The binder covers a strand-rich face of the Actinoplanes immunity protein Imm1, where a tryptophan, methionines and valines form a nonpolar patch bordered by loops, one of them strongly acidic. The binder is an antibody Fv, with VH and VL each numbered sequentially along the chain. All structures are computed, and every verdict on binding comes from calculations on the modelled interface, not from experiment.

Target sequence, possibly a single domain of the protein: MSSWHFAHESGPVTGEGAVTHLRERVAAGELETWLRHDDGRMLGVVTNGNRAMVMAMDEFGDPSRHAVDPDANGEESGYRLSNGQVDRYDNRDTIPLGTALDVVRELIDHGRWPAEVAWQDDRN

Starting design: VH: QVQLQQSGAELARPGASVKLSCKASGYDFDSDMNNWVKQRTGQGLEWIGEIMPIFEEEYYNEKFKGKATLTADKSSSTAYMQLSSLTSEDSAVYFCTRTPLGFHRRRPSTDYWGQGTLVTVSA VL: QAVVTQESALTTSPGETVTLTCRSSTGDVTSYRYANWVQEKPDHLFTGLIGGTFIREPGVPARFSGSLIGDKAALTITGAQTEDEAIYFCALKSGRELVFGGGTKLTVL

Predicted structure:
């Protein structure tokens, strides 16, 4: 069990429970989800129902990395944030939603990134 | 269009408290950092602290712990700063500013600033 | 605590290149996470110019650039314009804190 948990919640304590919770949030139209580590690191996930932007922040509140799909082409919209803003991202800067759920599962269960997910360094 | 609209000028006596507001529009208020900055004439700028509304977590410059209290109301996209136990040293213009941390993939900066709120503390 | 130091004033002319610097009393500016630059125009009109030491904010004219020069952060205006007359502040990121410099008043004559 990692020290990662959902914002504003005591939250699910297993990776499978976290995946279920995130699917329930998406089904309810809550497309933006945040997780926090006890040391101050954060992970943001926003989905359009098909893909997700997955962005990590370090313990100082700075962007550290985001998940990428280097072979993906095109762009998609529909990434509705909690304030109603709708974002658009290049598909190479997002990942399939199922893959984003795997990221959350691995973080909750093991406190680490899945080996098969590619990341781009945003620190510089 | 990103905007930060601050509340009007405050005139207060020593020992009182004031609460300043900063209403955000045109961006994801919940996921970005809101900062507060103090400017006294001839003193430059001092960073007071930051808040990320979605977590309701605040971090303060040590100099301002006990002086400033940061809060946020997500439903109105409004950040607040309360200044307590006012002295003449608190007379300044106070700014709120955004650090775009959410899904922007950019190095954070104080990109958009409010118009400032003048606080005058007079005996 | 660190003191962040900038030139108090610089004068340039339209079309000239001018470089503003930002240093720390405690050493090399690269010991900070990064430097940011903001512009103040009359009546407290603040605009962010540079984040992450190098990156122009959206909408900032291309004549503005951020860099490292020796142990300092730098803001360079290539081909200064009369509307660039302003006060320029740097801020160094130390952990979560921003440490502002005293500002440089740039005059364009």
């Amino acid at each position: 069990m990692s020290s990662w948990h959902f914002a504003h919640e005591s939250g699910p304590v297993t990776g499978e429970g976290a995946v279920t919770h995130l699917r329930e949030r998406v089904a309810a139209g809550e497309l933006e989800t945040w997780l926090r580590h006890d040391d101050g690191r954060m992970l943001g996930v926003v989905t359009n129902g098909n893909r997700a932007m997955v962005m990590a922040m370090d313990e100082f509140g700075d962007p550290s990395r985001h998940a990428v799909d280097p072979d993906a082409n095109g762009e998609e919209s529909g990434y509705r944030l909690s304030n109603g803003q709708v974002d658009r991202y290049d598909n190479r800067d997002t990942i399939p939603l199922g893959t984003a759920l795997d990221v959350v599962r691995e973080l909750i269960d093991h406190g680490r990134w899945p080996a098969e997910v590619a990341w781009q360094d945003d620190r510089n | 269009q990103v905007q930060l609209q601050q509340s009007g000028a405050e005139l207060a006596r020593p020992g009182a408290s004031v609460k300043l507001s900063c209403k955000a529009s045109g961006y994801d208020f919940d996921s970005d950092m809101n900062n507060w900055v103090k400017q006294r004439t001839g003193q430059g700028l001092e960073w007071i602290g930051e808040i990320m509304p979605i977590f309701e977590e605040e971090y303060y410059n040590e100099k301002f712990k006990g002086k400033a209290t940061l809060t946020a109301d997500k439903s109105s996209s409004t950040a607040y700063m309360q200044l307590s136990s006012l002295t003449s040293e608190d007379s300044a213009v106070y700014f709120c500013t955004r650090t775009p941390l959410g899904f922007h993939r950019r190095r954070p900066s104080t990109d958009y600033w409010g118009q400032g709120t003048l606080v005058t503390v007079s005996a | 605590q660190a003191v962040v130091t900038q030139e108090s004033a610089l004068t340039t002319s339209p079309g000239e290149t001018v470089t503003l610097t930002c240093r720390s009393s405690t050493g090399d500016v690269t010991s900070y996470r990064y430097a940011n630059w903001v512009q103040e125009k009359p009546d407290h009109l603040f605009t962010g110019l540079i984040g992450g030491t190098f990156i122009r904010e959206p909408g900032v004219p291309a004549r503005f650039s951020g860099s490292l020069i020796g142990d300092k952060a730098a803001l360079t205006i290539t081909g200064a314009q009369t509307e660039d007359e302003a006060i320029y502040f740097c801020a160094l990121k130390s952990g979560r804190e921003l440490v502002f410099g005293g500002g440089t008043k740039l005059t364009v004559l």

## Variant 1: VH Asp30

Changing VH aspartate 30 to threonine is predicted to be neutral. The aspartate, in CDR-H1, hydrogen bonds to target Ser82, which threonine only grazes. VH Ser31 also loses its hold on target Trp34, while VH Asp28 gains contact with target Asn83. The Ser82 bond appears dispensable, and the starting design remains the current lead.

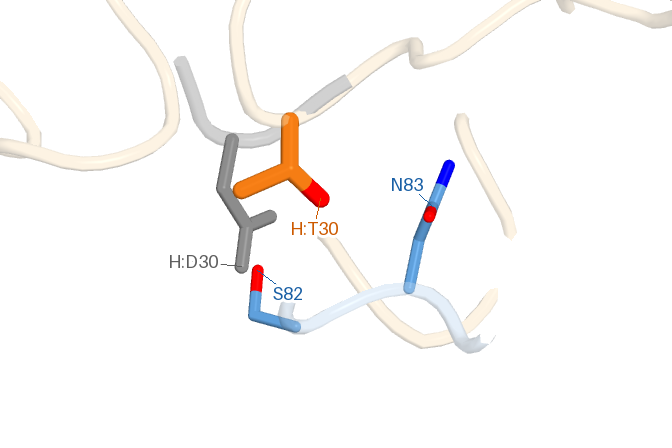
VH aspartate 30 to threonine near target Ser82 and Asn83, with the old side chain in gray, the new one in orange and target residues in blue. Each close-up shows one of several predicted models, with close polar atoms joined by dashes; only those that persist from model to model count as bonds in the text.

## Variant 2: VL Arg96

With VL arginine 96 changed to serine, the modelled interface deteriorates. This CDR-L3 arginine rests against target Phe60 and hydrogen bonds to the backbone of target Glu59. Serine keeps the Phe60 contact but loses the bond, probably for lack of reach. The hydrogen bond from VL Tyr34 to target Asp62 disappears as well.

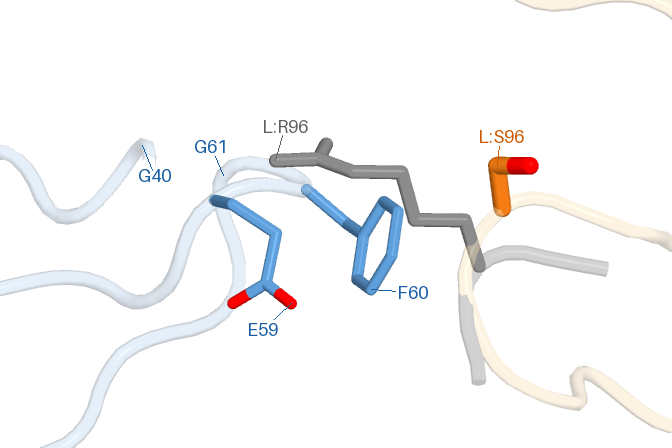
VL arginine 96 to serine, with target Glu59, Phe60 and Gly61.

## Variant 3: VL Arg33

Changing VL arginine 33 to glutamate is predicted to be strongly deleterious. From CDR-L1, the arginine forms salt bridges with target Asp58 and Asp62 and lies against Phe60. The variant cannot be placed on the target with confidence, so its contacts are unknown. Repulsion between glutamate and the acidic loop is a plausible contributor.

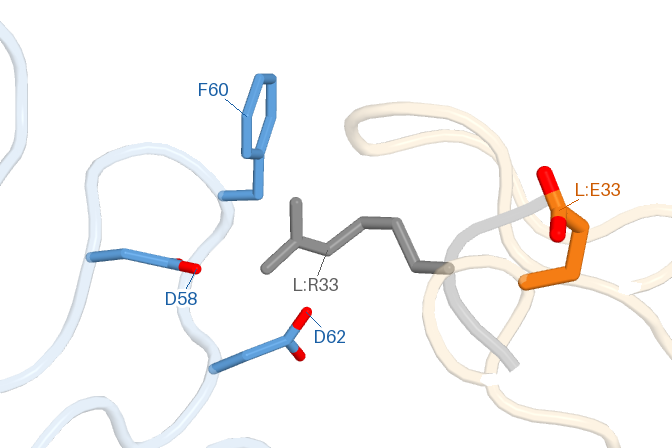
VL arginine 33 to glutamate, overlaid on the earlier pose, with target Asp58, Phe60 and Asp62.

## Variant 4: VL Arg96

The change of VL arginine 96 to glutamine is expected to hurt. Like serine, glutamine retains target Phe60 but not the bond to the Glu59 backbone, and VL Lys93 loses its salt bridge to target Asp62. A longer polar side chain seems insufficient without arginine's reach or charge.

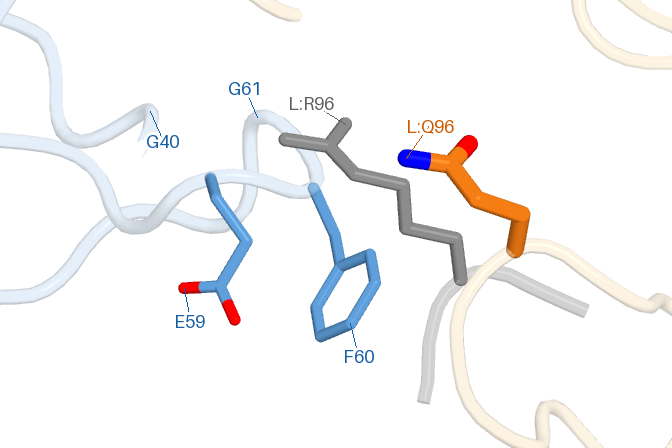
VL arginine 96 to glutamine, with target Glu59, Phe60 and Gly61.

## Variant 5: VH Arg105

When VH arginine 105 is changed to proline, the modelled interface improves greatly. The CDR-H3 arginine lies against target Met53, Met55 and His66 and forms a salt bridge with Asp93, whereas proline makes no persistent contact.

The binder shifts, bringing VH Leu101 onto target Trp34, VH Ile54 onto Ala7 and VH Asp28 onto Ser82. Asp28 leaves target Leu81 and the like charge of Glu32, and VH Tyr27 loses its backbone bond to target Asn83. The benefit is probably indirect, perhaps because proline restricts the loop to a shape that seats better. This variant becomes the current lead.

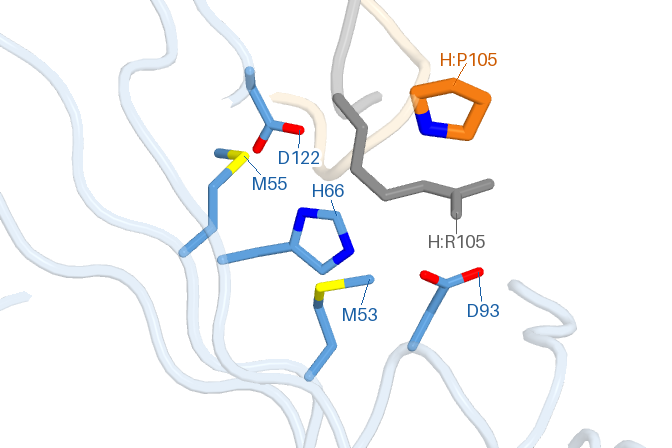
VH arginine 105 to proline, with target Met53, Met55, His66 and Asp93.

## Variant 6: VH Ser109

Changing VH serine 109 to glutamine is predicted to be deleterious. Neither side chain at this CDR-H3 position steadily touches the target, but the pose moves. VH Phe103 loses target Glu32 and Trp34, and VH Met52 loses target Met42. New contacts, including a salt bridge from VH Arg106 to target Asp93, apparently do not make up for the disturbed packing.

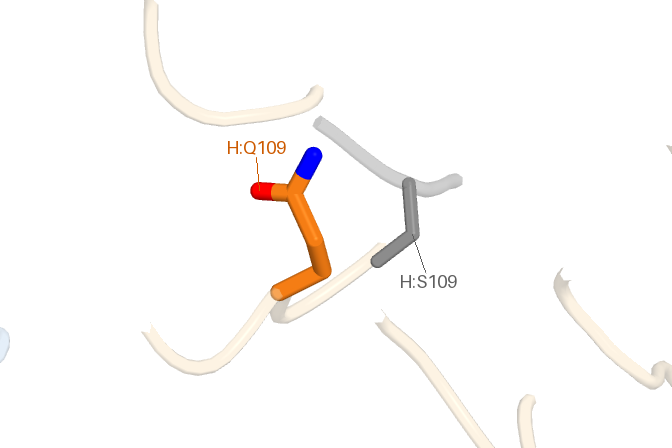
VH serine 109 to glutamine, with the earlier binder overlaid on the new pose and no target residue near enough to draw.

## Variant 7: VH His104

The modelled interface deteriorates sharply on changing VH histidine 104 to glycine. In the current lead, this CDR-H3 histidine sits against target Met53 and His66 and hydrogen bonds to Asp122. No reliable pose emerges for the variant. Glycine removes the ring that makes those contacts and may also loosen the loop.

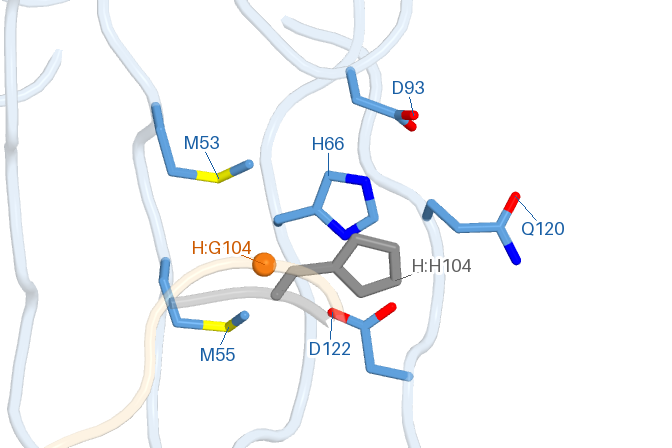
VH histidine 104 to glycine, with target Met53, His66 and Asp122.

## Variant 8: VH Glu57

Changing VH glutamate 57 to valine is expected to help. The CDR-H2 glutamate both contacts target Arg36 and forms a salt bridge with it. Valine keeps only the packing, while nearby VH Phe55 gains contact with target Trp34 and Leu35. An exposed salt bridge competes with water, and here it may be worth less than a well-seated aromatic neighbour. The variant, which also carries VH Pro105, is now the current lead.

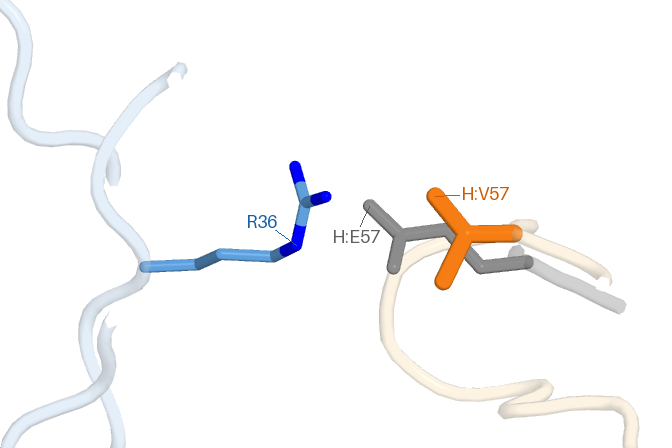
VH glutamate 57 to valine, with target Arg36.

## Variant 9: VH Phe103

Changing VH phenylalanine 103 to proline is expected to hurt considerably. This CDR-H3 ring nestles among target Glu32, Trp34, Gly44, Val45, Val46, Met53, Met55, Leu81 and Tyr89. Proline reaches only Val46, Met55, Leu81 and Tyr89, and VL Tyr34 loses its bond to target Asp62. The smaller residue probably leaves this largely nonpolar pocket underfilled.

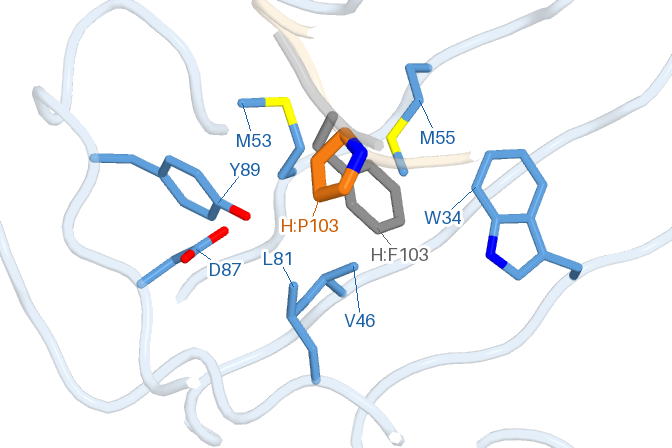
VH phenylalanine 103 to proline, with target Trp34, Val46, Met53, Met55, Leu81 and Tyr89.

## Variant 10: VH Met33

With VH methionine 33 changed to phenylalanine, the modelled interface deteriorates markedly. The CDR-H1 methionine has no lasting target contact, and phenylalanine merely brushes target Met42. On the other chain, VL Arg33 loses its salt bridges to target Asp58 and Asp62. The rigid ring may disturb neighbouring loops, though the contacts do not show how.

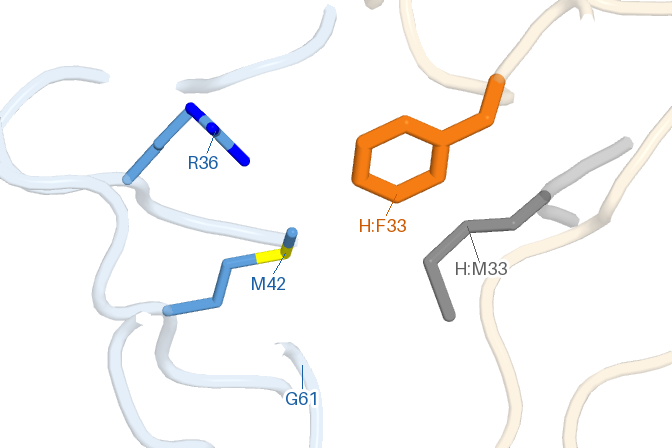
VH methionine 33 to phenylalanine, with target Arg36, Met42 and Gly61.

## Variant 11: VH Tyr27

The change of VH tyrosine 27 to proline is predicted to be deleterious. Tyrosine only skims target Asn83 in the current lead, and proline makes no stable contact. The pose shifts, separating VH Phe103 from target Glu32 and Trp34, and VH Leu101 from target Met57. Tyrosine may therefore matter mainly for the shape of CDR-H1.

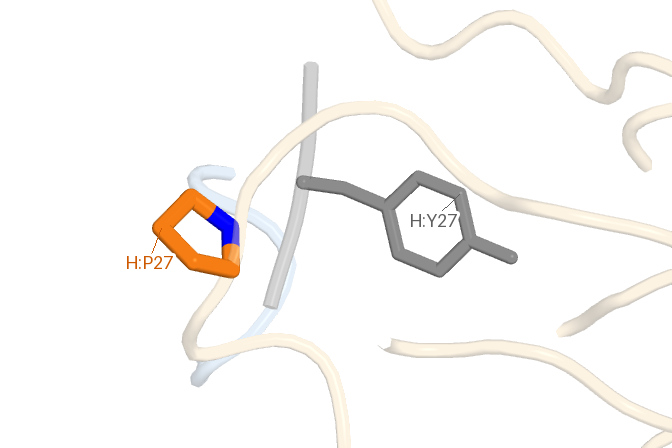
VH tyrosine 27 to proline, with the earlier binder overlaid on the new pose and no target residue within drawing range.

## Variant 12: VL Arg96

Changing VL arginine 96 to tyrosine is expected to hurt. Tyrosine meets target Phe60 but misses the Glu59 backbone, and although VH Tyr59 picks up a bond there, VL Lys93 loses its own to the Phe60 backbone. Serine, glutamine and tyrosine all keep the Phe60 contact, which suggests that arginine's advantage lies in its hydrogen bond or its charge beside the acidic loop.

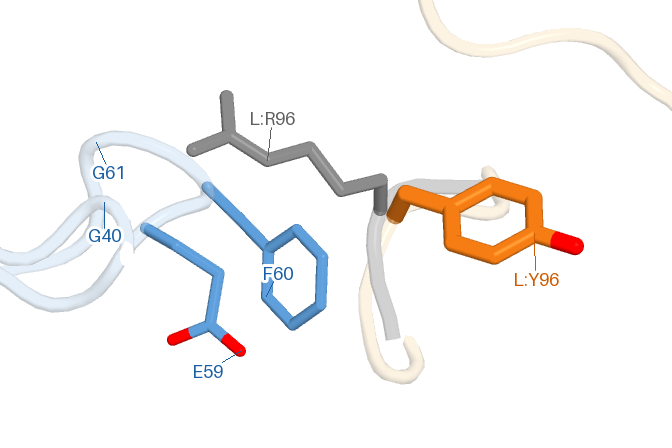
VL arginine 96 to tyrosine, with target Glu59, Phe60 and Gly61.

## Variant 13: VL Arg33

When VL arginine 33 is changed to lysine, the modelled interface deteriorates severely. Lysine sustains none of arginine's contacts: the salt bridges to target Asp58 and Asp62, the packing on Phe60 or the backbone hydrogen bond to Asn124. VL Tyr32 gains target Arg123 and Asn124, but VL Tyr34 loses its bond to Asp62. Since both lysine and glutamate fare badly, the site probably needs the flat guanidinium group, which can bridge carboxylates, and not just a positive charge.

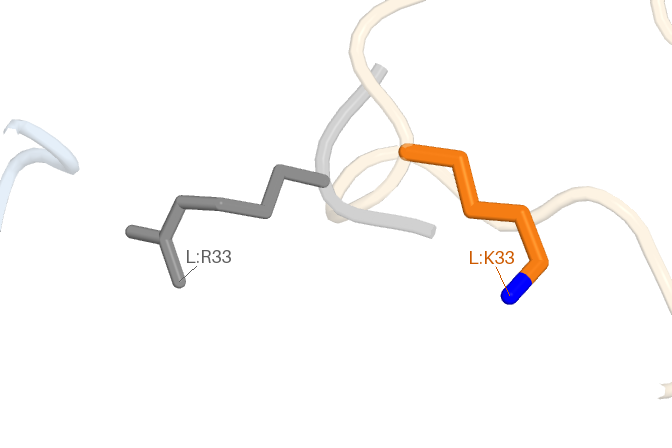
VL arginine 33 to lysine, with the earlier binder overlaid on the new pose and no target residue close enough to show.

## Variant 14: VH Arg106

Changing VH arginine 106 to threonine is predicted to be highly deleterious. Either residue makes only glancing contact with target Pro63. Elsewhere, VH Phe103 loses target Met55 and VH Asp28 loses target Ser82, while VH Pro105 gains target Asp122. These modest differences do not explain so large an effect.

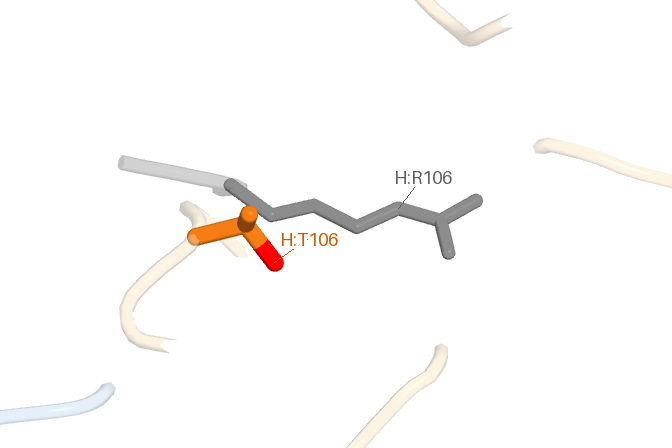
VH arginine 106 to threonine, with the earlier binder overlaid on the new pose and no target residue near enough to draw.

## Variant 15: VH Phe103

The change of VH phenylalanine 103 to leucine is expected to hurt greatly. Of the pocket that phenylalanine fills, leucine touches only target Trp34, Val46 and Met55. Together with the proline result, this suggests that nonpolar character is not enough, and that the pocket calls for the size and flat shape of an aromatic ring.

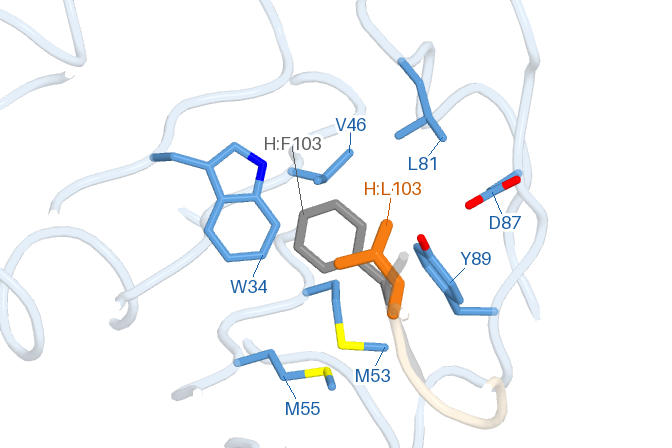
VH phenylalanine 103 to leucine, with target Trp34, Val46, Met53, Met55, Leu81 and Tyr89.

## Variant 16: VH Asp28

On changing VH aspartate 28 to valine, the modelled interface deteriorates. The CDR-H1 aspartate lies against target Ser82 and Asn83, and valine keeps only Ser82. VH Tyr27 gains contact with Asn83 and VH Ser31 bonds to target Glu32, apparently without compensating. A polar side chain may suit this polar loop better.

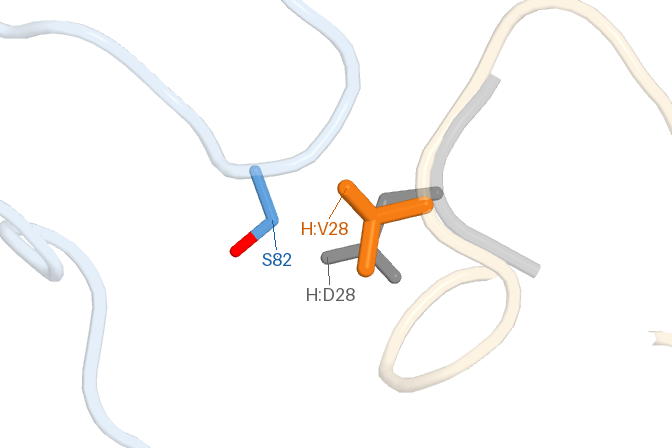
VH aspartate 28 to valine, with the earlier binder overlaid on the new pose and target Ser82 shown.

## Final design and what the target favors

The best design overall is variant 8, which combines VH arginine 105 to proline with VH glutamate 57 to valine. Its interface is modelled with confidence and is predicted to be far better than that of the starting design.

Final design: VH: QVQLQQSGAELARPGASVKLSCKASGYDFDSDMNNWVKQRTGQGLEWIGEIMPIFEVEYYNEKFKGKATLTADKSSSTAYMQLSSLTSEDSAVYFCTRTPLGFHPRRPSTDYWGQGTLVTVSA VL: QAVVTQESALTTSPGETVTLTCRSSTGDVTSYRYANWVQEKPDHLFTGLIGGTFIREPGVPARFSGSLIGDKAALTITGAQTEDEAIYFCALKSGRELVFGGGTKLTVL

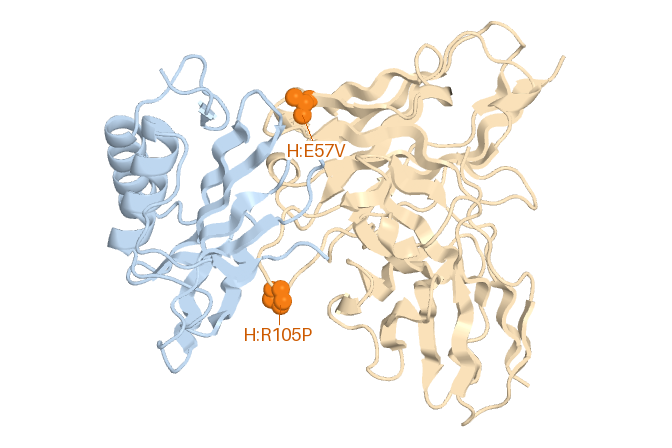
The whole final complex, with the target in pale blue, the binder in pale orange and side chains that differ from the start as orange spheres.

On the nonpolar face, the predictions favor an aromatic ring at VH 103, filling the pocket lined by target Trp34, Val46, Met53 and Met55. Beside it they favor histidine at VH 104, against target Met53 and His66, and proline at VH 105. VH Leu101 and Phe55 extend the packing around target Trp34, and a small nonpolar residue at VH 57 is preferred to a salt bridge with target Arg36.

At the acidic loop from target Asp58 to Asp62, the predictions favor arginine at VL 33 and VL 96, accompanied by VL Tyr34 and Lys93 on Asp62. At the polar edge, aspartate is preferred to valine at VH 28, while VH 30 tolerates threonine.

The changes to avoid are smaller residues at VH 103 or 104 and replacement of either VL arginine, even with lysine at position 33. VH Tyr27, Met33, Arg106 and Ser109 also call for caution: they make little or no target contact, yet the change tried at each is predicted to weaken binding.